Designing a minibinder against Bm9891

The target is Bm9891, from Onchocercidae, possibly a single domain of it.

Target sequence: MLYVRKRDEQIYTPLHIIPPSLTGFIQAVVEKFGVESDKISGLFKQCTKGVTVKLDDDMLKHYCNEDTFIIDIEQAQDDPSCCTVTLIELPPTHFSQAT

Starting binder sequence: MSIEELEYDIRILEEILATARRKYGNSTSPSRQRVIRFLEDNLRRDRRRYAEAVAAELAAANQ

Structure prediction before any mutation:
Amino acid sequence: MLYVRKRDEQIYTPLHIIPPSLTGFIQAVVEKFGVESDKISGLFKQCTKGVTVKLDDDMLKHYCNEDTFIIDIEQAQDDPSCCTVTLIELPPTHFSQAT
Amino acid sequence: MSIEELEYDIRILEEILATARRKYGNSTSPSRQRVIRFLEDNLRRDRRRYAEAVAAELAAANQ
């Protein structure tokens, strides 16, 4: 299980990914966000340094240990019904640093 | 993944891909074709992993 929020939200919601695979992730996103599974064109992760990589099963196995992300569902420009899904890695907890 | 988890994954991906091909298999939309390619790539990977898992189980049974 991992936790996600949209960029403009403050509260995380759990994604229960069963099995801990790309397919399980697709189904969890469909259930929680109402995306259609046959309209997802790619799954990605954005690292804190801004590098974007393809999401894979091994990454999901590691993340399903209570990791937290921003989930970004971006519409394709040529067909707004199609989308990509990106897990955006959060920087270390520096918010409390700002006191 | 276990063999059972891979079988489930493959079944779900096959269903999604069949739906996508029925809806837009002949579409000229780049995004629609990217969806099909994405599903095909994932299904190919899962099928390869399934074959590897079955082979590993058979090898272990022969020891």
């Amino acid at each position: 299980m991992l936790y996600v929020r949209k960029r403009d939200e403050q509260i995380y919601t759990p994604l229960h990914i069963i099995p801990p695979s790309l397919t399980g992730f697709i189904q969890a996103v469909v259930e929680k966000f109402g995306v259609e599974s046959d309209k997802i064109s790619g799954l990605f992760k954005q690292c804190t340094k801004g590098v974007t990589v393809k999401l894979d099963d091994d990454m999901l196995k590691h993340y399903c240990n209570e990791d937290t992300f921003i989930i970004d569902i971006e519409q394709a420009q040529d067909d707004p019904s199609c989308c990509t899904v990106t897990l955006i890695e959060l920087p270390p907890t520096h918010f409390s640093q700002a006191t | 993944m276990s063999i059972e988890e891979l079988e489930y994954d493959i079944r779900i991906l096959e269903e999604i891909l069949a739906t996508a091909r029925r809806k837009y298999g002949n579409s000229t939309s780049p995004s629609r074709q990217r969806v099909i390619r994405f599903l095909e790539d994932n299904l190919r990977r899962d099928r390869r992993r399934y074959a590897e898992a079955v082979a590993a189980e058979l090898a272990a049974a022969n020891q």

All structures and effects of sequence changes described here are computed predictions, not measurements.

Binder Glu5 rests on target Pro19, and binder Tyr24 hydrogen-bonds to the backbone of target Asp38. What do E5D and Y24N do together?

Prediction: Computed binding goes up, and this variant becomes the parent sequence. Both shorter side chains keep the old contacts, while binder Arg32 settles against target Asp79 and binder Lys23 nears the like-charged target Lys39. The contacts do not clearly explain the gain, and neither replacement can be credited alone.

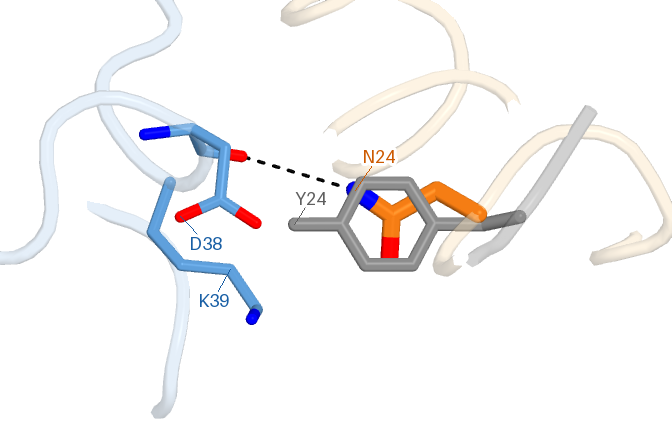
Y24N beside target Asp38 and Lys39, with the old side chain gray, the new one orange and target residues blue. Each close-up shows one of several predicted models, with close polar atoms joined by dashes; the discussion ignores those that don't recur across predictions.

Binder Leu13 lies against target Thr23. How does L13K fare?

Prediction: It comes out behind the parent sequence. Lys13 only grazes target Leu22 and Thr23, and the binder loses contacts with target Pro19 and Ile26. Leucine's nonpolar surface probably covers the threonine better.

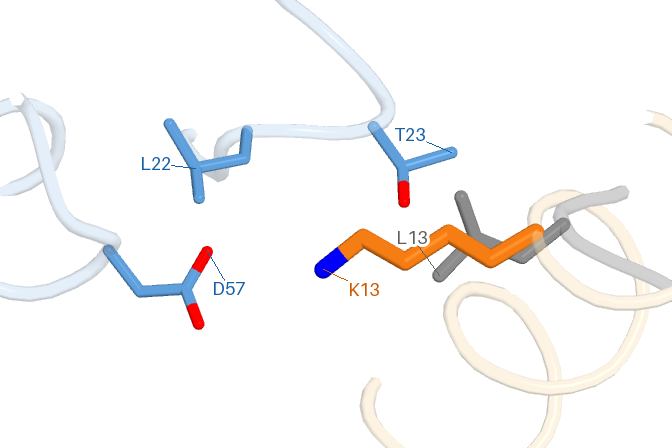
L13K with target Leu22, Thr23 and Asp57.

Binder Val35 touches target Asp38 through Ser41, and binder Asp46 sits near the like-charged target Asp57. What follows from V35Y with D46N?

Prediction: Computed binding goes down sharply, and the binder cannot be placed reliably. Tyrosine may be too bulky here, though the replacements are not tested separately.

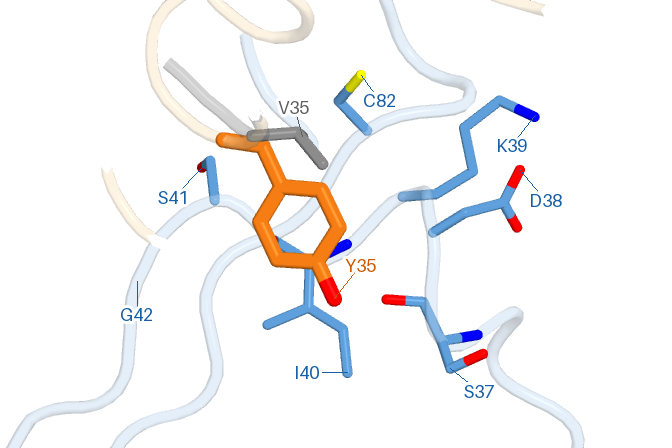
V35Y laid onto the parent's pose, with target Ser37 through Gly42 and Cys82.

Binder Arg32 forms a salt bridge with target Asp79 and a hydrogen bond with target Ser81, but lies near the positive target Lys39. What does R32W do?

Prediction: It is expected to hurt. Trp32 merely brushes target Cys82, and binder Ser29 loses its hydrogen bond to target Asp78. The lost polar contacts seem to outweigh any relief from repulsion.

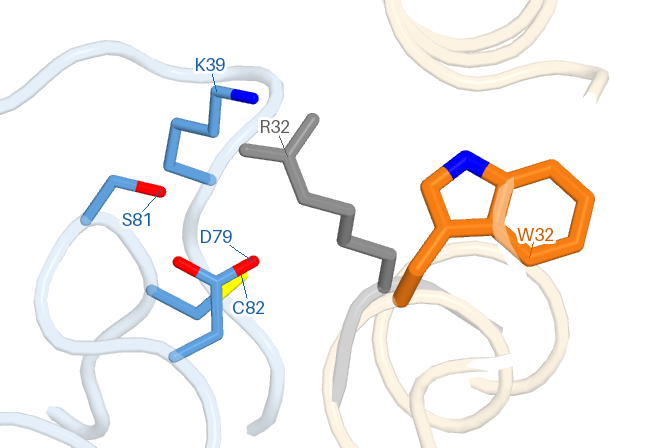
R32W among target Lys39, Asp79, Ser81 and Cys82.

Binder Asn24 hydrogen-bonds to the backbone of target Asp38. What happens with N24W?

Prediction: The variant is inferior by the score. Trp24 leans on target Asp38 and Lys39 without that bond, and binder Thr19 and Ser29 lose contacts too. Added bulk appears to be a poor substitute for a hydrogen bond here.

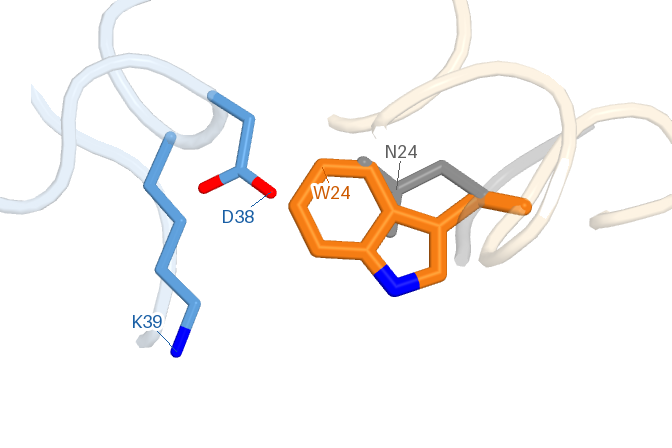
N24W next to target Asp38 and Lys39.

Binder Ile12 sits against target Thr23 and Gln27. How does I12S compare?

Prediction: Computed binding goes down. Ser12 hardly reaches target Thr23, and a new hydrogen bond from binder Asp9 to that threonine does not compensate. Serine is probably too small and polar to replace isoleucine's packing.

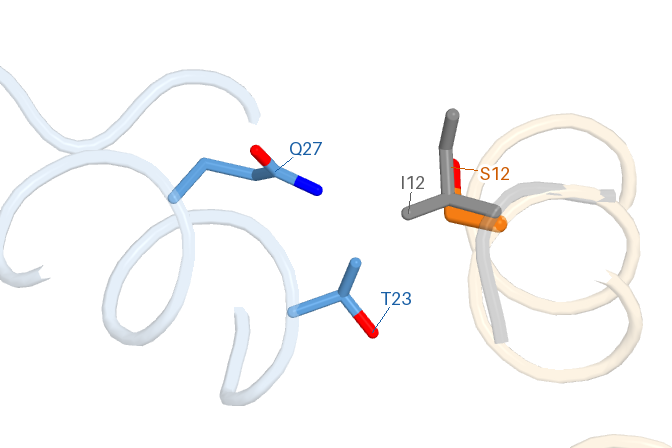
I12S with target Thr23 and Gln27.

Binder Val35 contacts target Asp38, Lys39, Ile40 and Ser41. What is the effect of V35A?

Prediction: It is predicted to be helpful and joins the parent sequence. Ala35 touches only target Lys39 and Ser41, but binder Ala20 now meets target Asp38, binder Asn24 gains a hydrogen bond to that aspartate, and binder Lys23 pairs with target Glu36. The smaller side chain may let the neighboring helix settle closer.

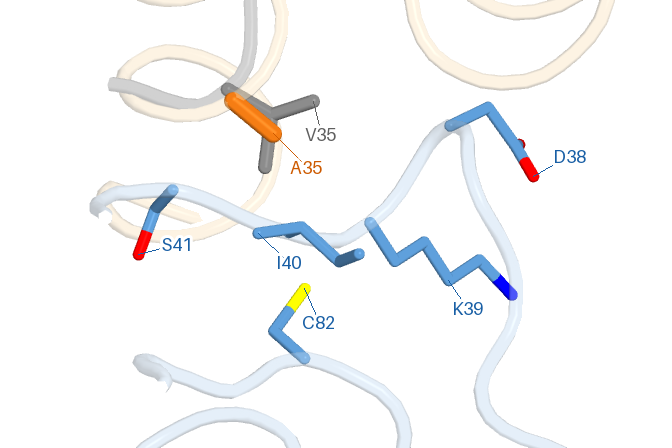
V35A facing target Asp38 through Ser41 and Cys82.

Binder Ala20 touches target Asp38, while binder Arg32 pairs with target Asp79 and rests on target Cys82. What do A20H and R32Y bring?

Prediction: The variant comes out far behind. His20 still touches target Asp38, and Tyr32 lies on target Lys39 and Cys82, but the salt bridges to target Asp79 and Glu36 vanish, as does binder Asn24's bond to target Asp38. Lost charge pairing and crowding could both contribute.

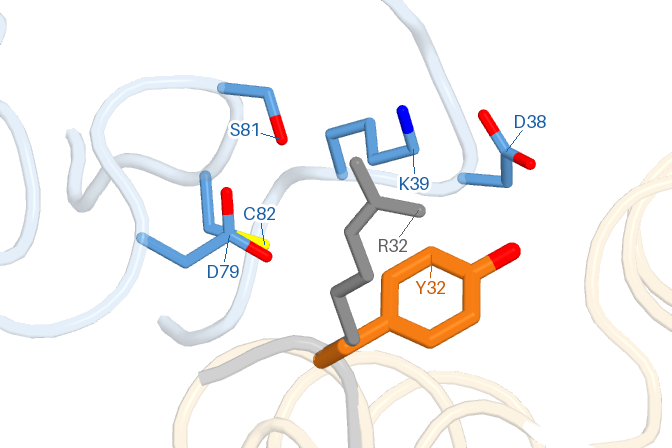
R32Y with target Asp38, Lys39, Asp79, Ser81 and Cys82.

Binder Asp5 and Asp9 both touch target Pro19, and the latter also meets target Thr23 and hydrogen-bonds to target Ser21. How do D5F and D9H fare?

Prediction: They are expected to hurt greatly. Both new rings keep the packing, but the bond to target Ser21 is gone, binder Tyr8 leaves target Pro19, and binder Lys23 leaves target Glu36. These losses presumably outweigh a new hydrogen bond between binder Asp46 and target Thr23.

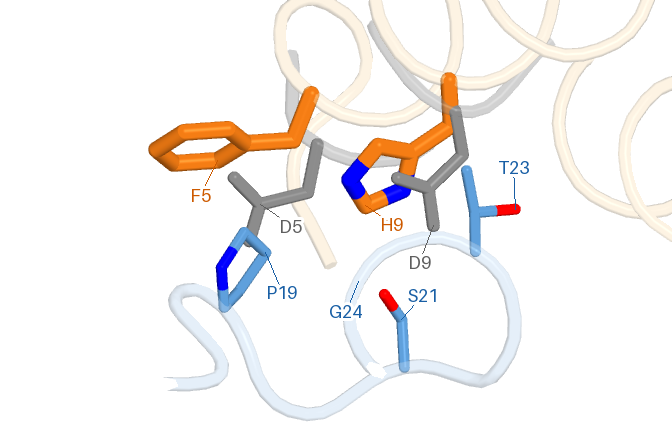
D5F and D9H near target Pro19, Ser21, Thr23 and Gly24.

Binder Asp5 rests on target Pro19, and binder Arg49 forms salt bridges with target Asp57 and Asp58. What about D5E with R49K?

Prediction: Computed binding is about the same, and the parent sequence stays. Glu5 keeps the proline contact, and Lys49 pairs with target Asp57 alone. Preserving each charge may be enough.

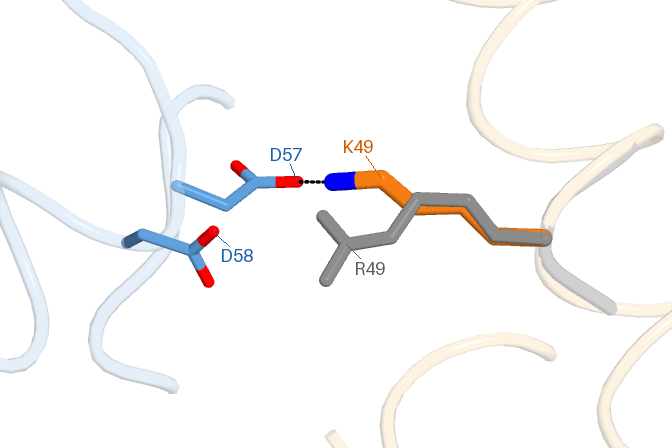
R49K opposite target Asp57 and Asp58.

Binder Leu39 only skims target Asp38. What does L39Y do?

Prediction: It is predicted to be harmful. Tyr39 reaches target Ile26, Ser37 and Asp38 and hydrogen-bonds to the serine's backbone, yet binder Asp5 and Leu13 lose their contacts. The larger ring may shift the binder, gaining locally at a cost elsewhere.

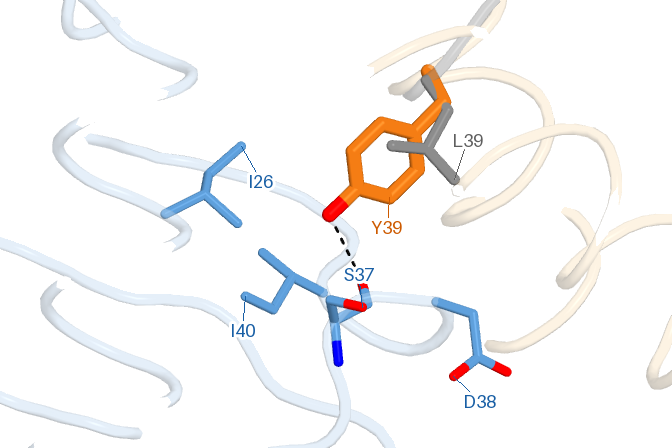
L39Y among target Ile26, Ser37, Asp38 and Ile40.

Binder Ile16 fits against target Ser37 and Asp38. What follows from I16Q?

Prediction: Computed binding goes down steeply, with no trustworthy arrangement of the complex. There are no new contacts to interpret, but a branched nonpolar side chain may be needed to seat the first helix.

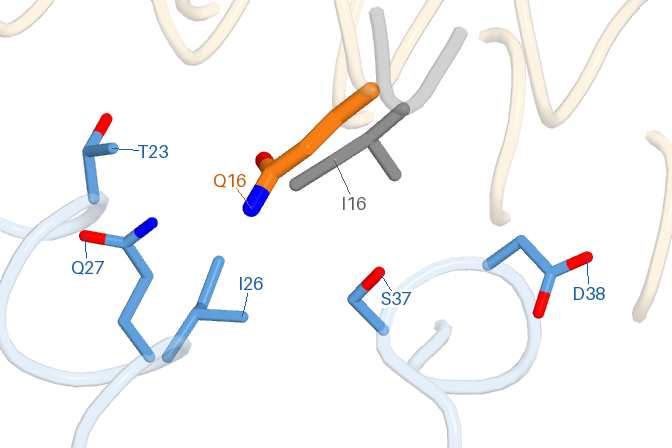
I16Q with target Thr23, Ile26, Gln27, Ser37 and Asp38.

Binder Arg32 pairs with target Asp79 and touches target Cys82. How does R32Q compare?

Prediction: It is inferior by the score. Gln32 touches both and hydrogen-bonds to the aspartate, while binder Ala20, Lys23 and Asn24 lose the contacts gained with V35A. As with tryptophan and tyrosine, the missing positive charge is a likely cause.

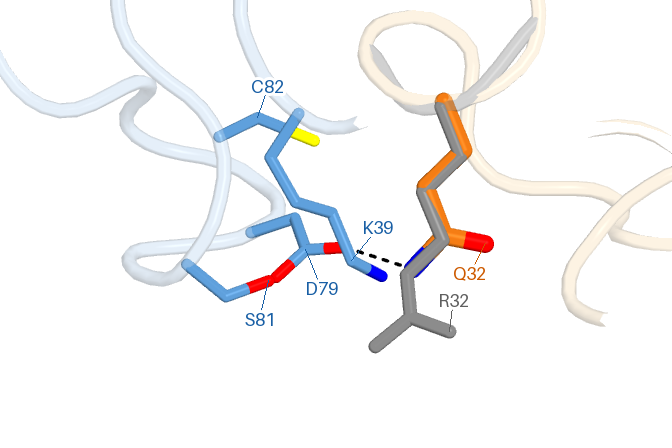
R32Q beside target Lys39, Asp79, Ser81 and Cys82.

Binder Ala35 lies against target Lys39 and Ser41. What happens with A35E?

Prediction: It is expected to hurt severely, and the binder's placement becomes uncertain. Glutamate probably lacks room, and it would bring negative charge near target Asp38.

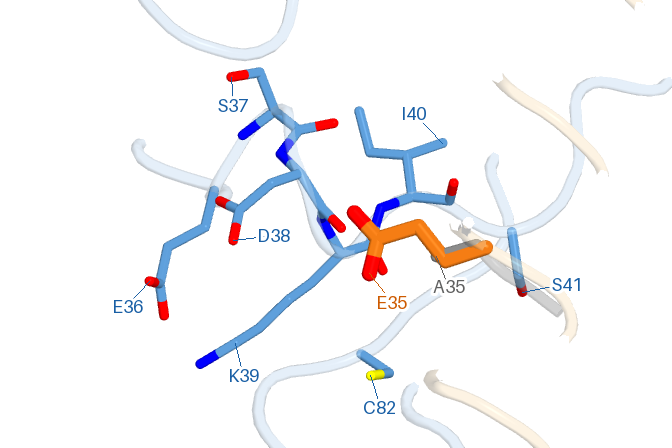
A35E laid onto the parent's pose, with target Glu36 through Ser41 and Cys82.

Binder Ser29, in the loop between the helices, hydrogen-bonds to target Asp78, and binder Ala35 meets target Lys39 and Ser41. What do S29E and A35Y do?

Prediction: The pair comes out far behind, without a dependable complex. Both variants with tyrosine at binder position 35 behave this way, suggesting crowding, although Glu29 might also repel target Asp78.

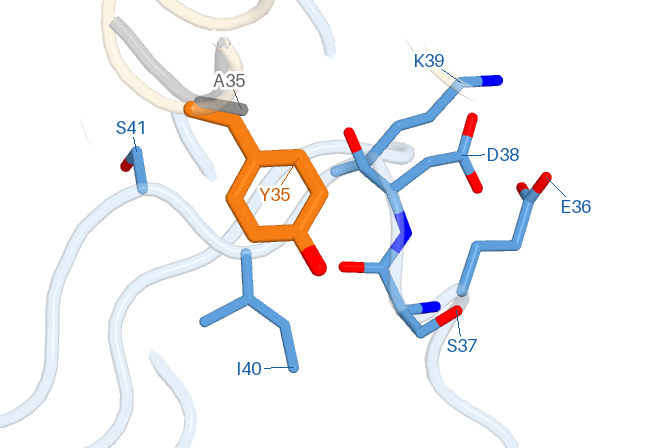
A35Y laid onto the parent's pose, with target Glu36 through Ser41.

Binder Asp9 touches target Pro19 and Thr23 and hydrogen-bonds to target Ser21, while binder Ser29 bonds to target Asp78. How do D9E and S29L fare?

Prediction: Computed binding goes down. Glu9 hydrogen-bonds to target Ser21 and Thr23, and Leu29 trades the loop's bond for contact with target Asp79. That trade may be costly, as may the loss of packing by binder Asp5 and Arg32, but neither replacement is isolated.

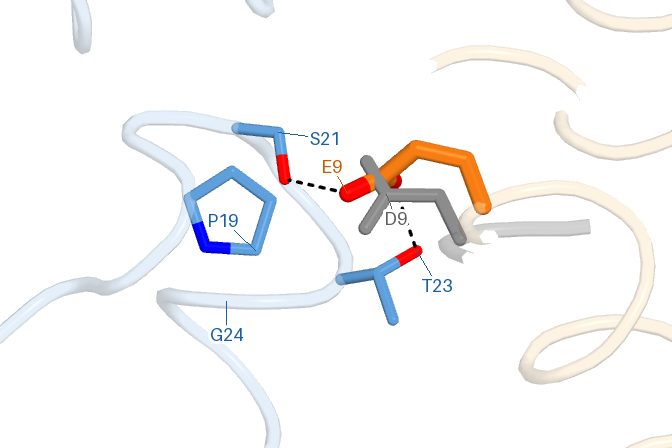
D9E near target Pro19, Ser21, Thr23 and Gly24.

Binder Ser31 hydrogen-bonds to target Asp78 and touches target Cys82, and binder Asn42 grazes target Leu22. What is the effect of S31A with N42L?

Prediction: The pair is predicted to be harmless but is not carried forward. Ala31 keeps the cysteine contact, and Leu42 rests on target Leu22. Target Asp78 loses its hydrogen bonds to binder positions 29 and 31 but pairs with binder Arg34, while binder Ser29 switches to target Asp79. Gains and losses plausibly cancel.

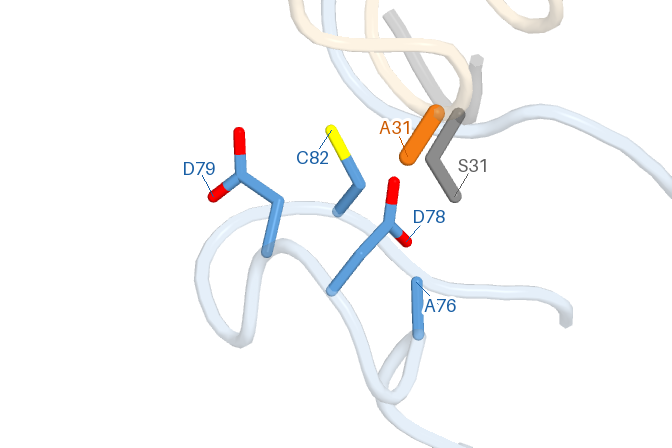
S31A with target Ala76, Asp78, Asp79 and Cys82.

Binder Ala35 touches target Lys39 and Ser41, and binder Asp46 lies near the negative target Asp57. What do A35P and D46R bring?

Prediction: The variant is far inferior by the score and yields no reliable placement. Arginine could in principle complement the aspartate, but proline within a helix may distort it. Their separate effects are unknown.

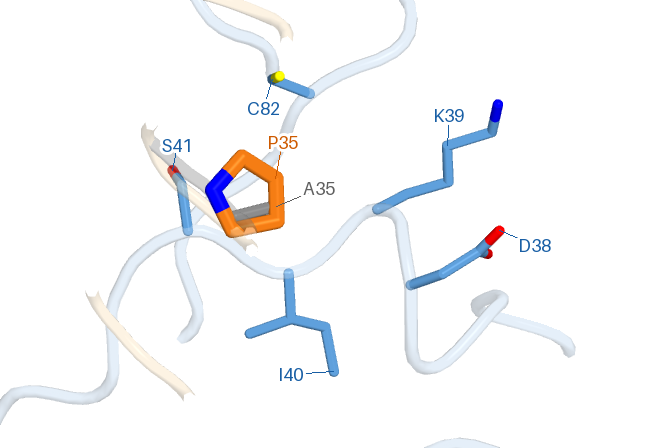
A35P facing target Asp38 through Ser41 and Cys82.

Binder Phe38 nestles against target Ile26 and Ile40 through Leu43, and binder Arg45 skims target Leu22. What follows from F38S with R45Y?

Prediction: Computed binding goes down by a wide margin. Ser38 makes only faint contact with target Ile40 through Gly42, and Tyr45 scarcely reaches target Asp57 and Asp58. Removing the ring from a largely nonpolar patch is the likelier cause, though it is not tested alone.

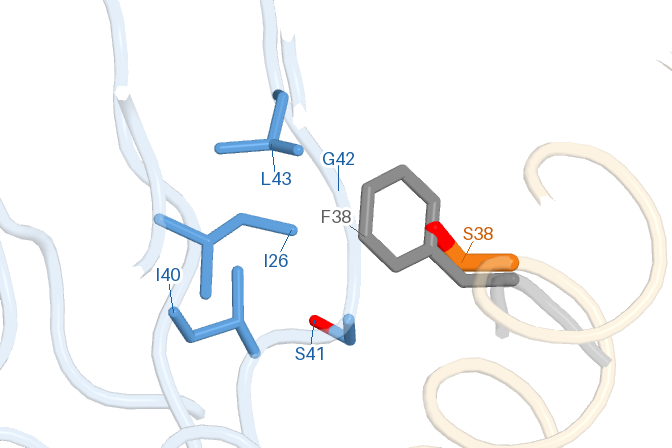
F38S with target Ile26 and Ile40 through Leu43.

The best design carries E5D, Y24N and V35A, and it comes out far ahead of the start in the prediction, with a confidently modelled interface.

Final binder sequence: MSIEDLEYDIRILEEILATARRKNGNSTSPSRQRAIRFLEDNLRRDRRRYAEAVAAELAAANQ

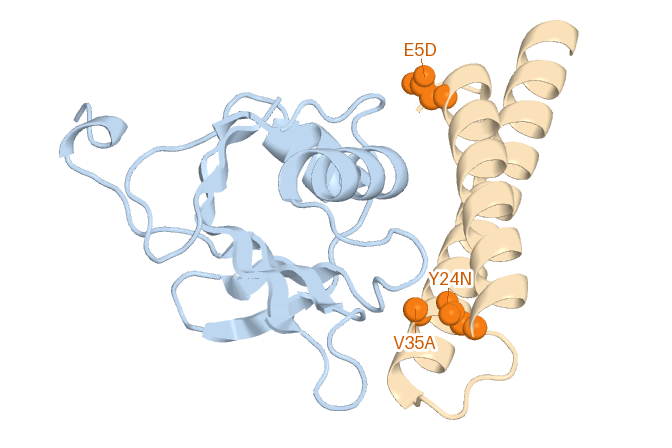
The final complex, with the target pale blue, the binder pale orange and the side chains changed by E5D, Y24N and V35A as orange spheres.

The predictions favor a binder with nonpolar side chains at positions 12, 13 and 16, covering target Thr23, Gln27, Ser37 and Asp38, and probably an aromatic ring at binder position 38 against target Ile26 and Ile40 through Leu43. Binder position 35 does best small, with alanine ahead of valine.

Around this core, they favor binder Arg32 paired with target Asp79, and a compact hydrogen-bonding residue such as binder Asn24 at target Asp38. Paired replacements give weaker support for keeping binder Asp9 near target Ser21 and binder Ser29 near target Asp78, while either arginine or lysine appears acceptable opposite target Asp57. On the binder, the predictions disfavor polar residues in the nonpolar core, bulk, negative charge or proline at position 35, a neutral residue at 32, and large rings at 24 or 39, whose added contacts come with losses elsewhere.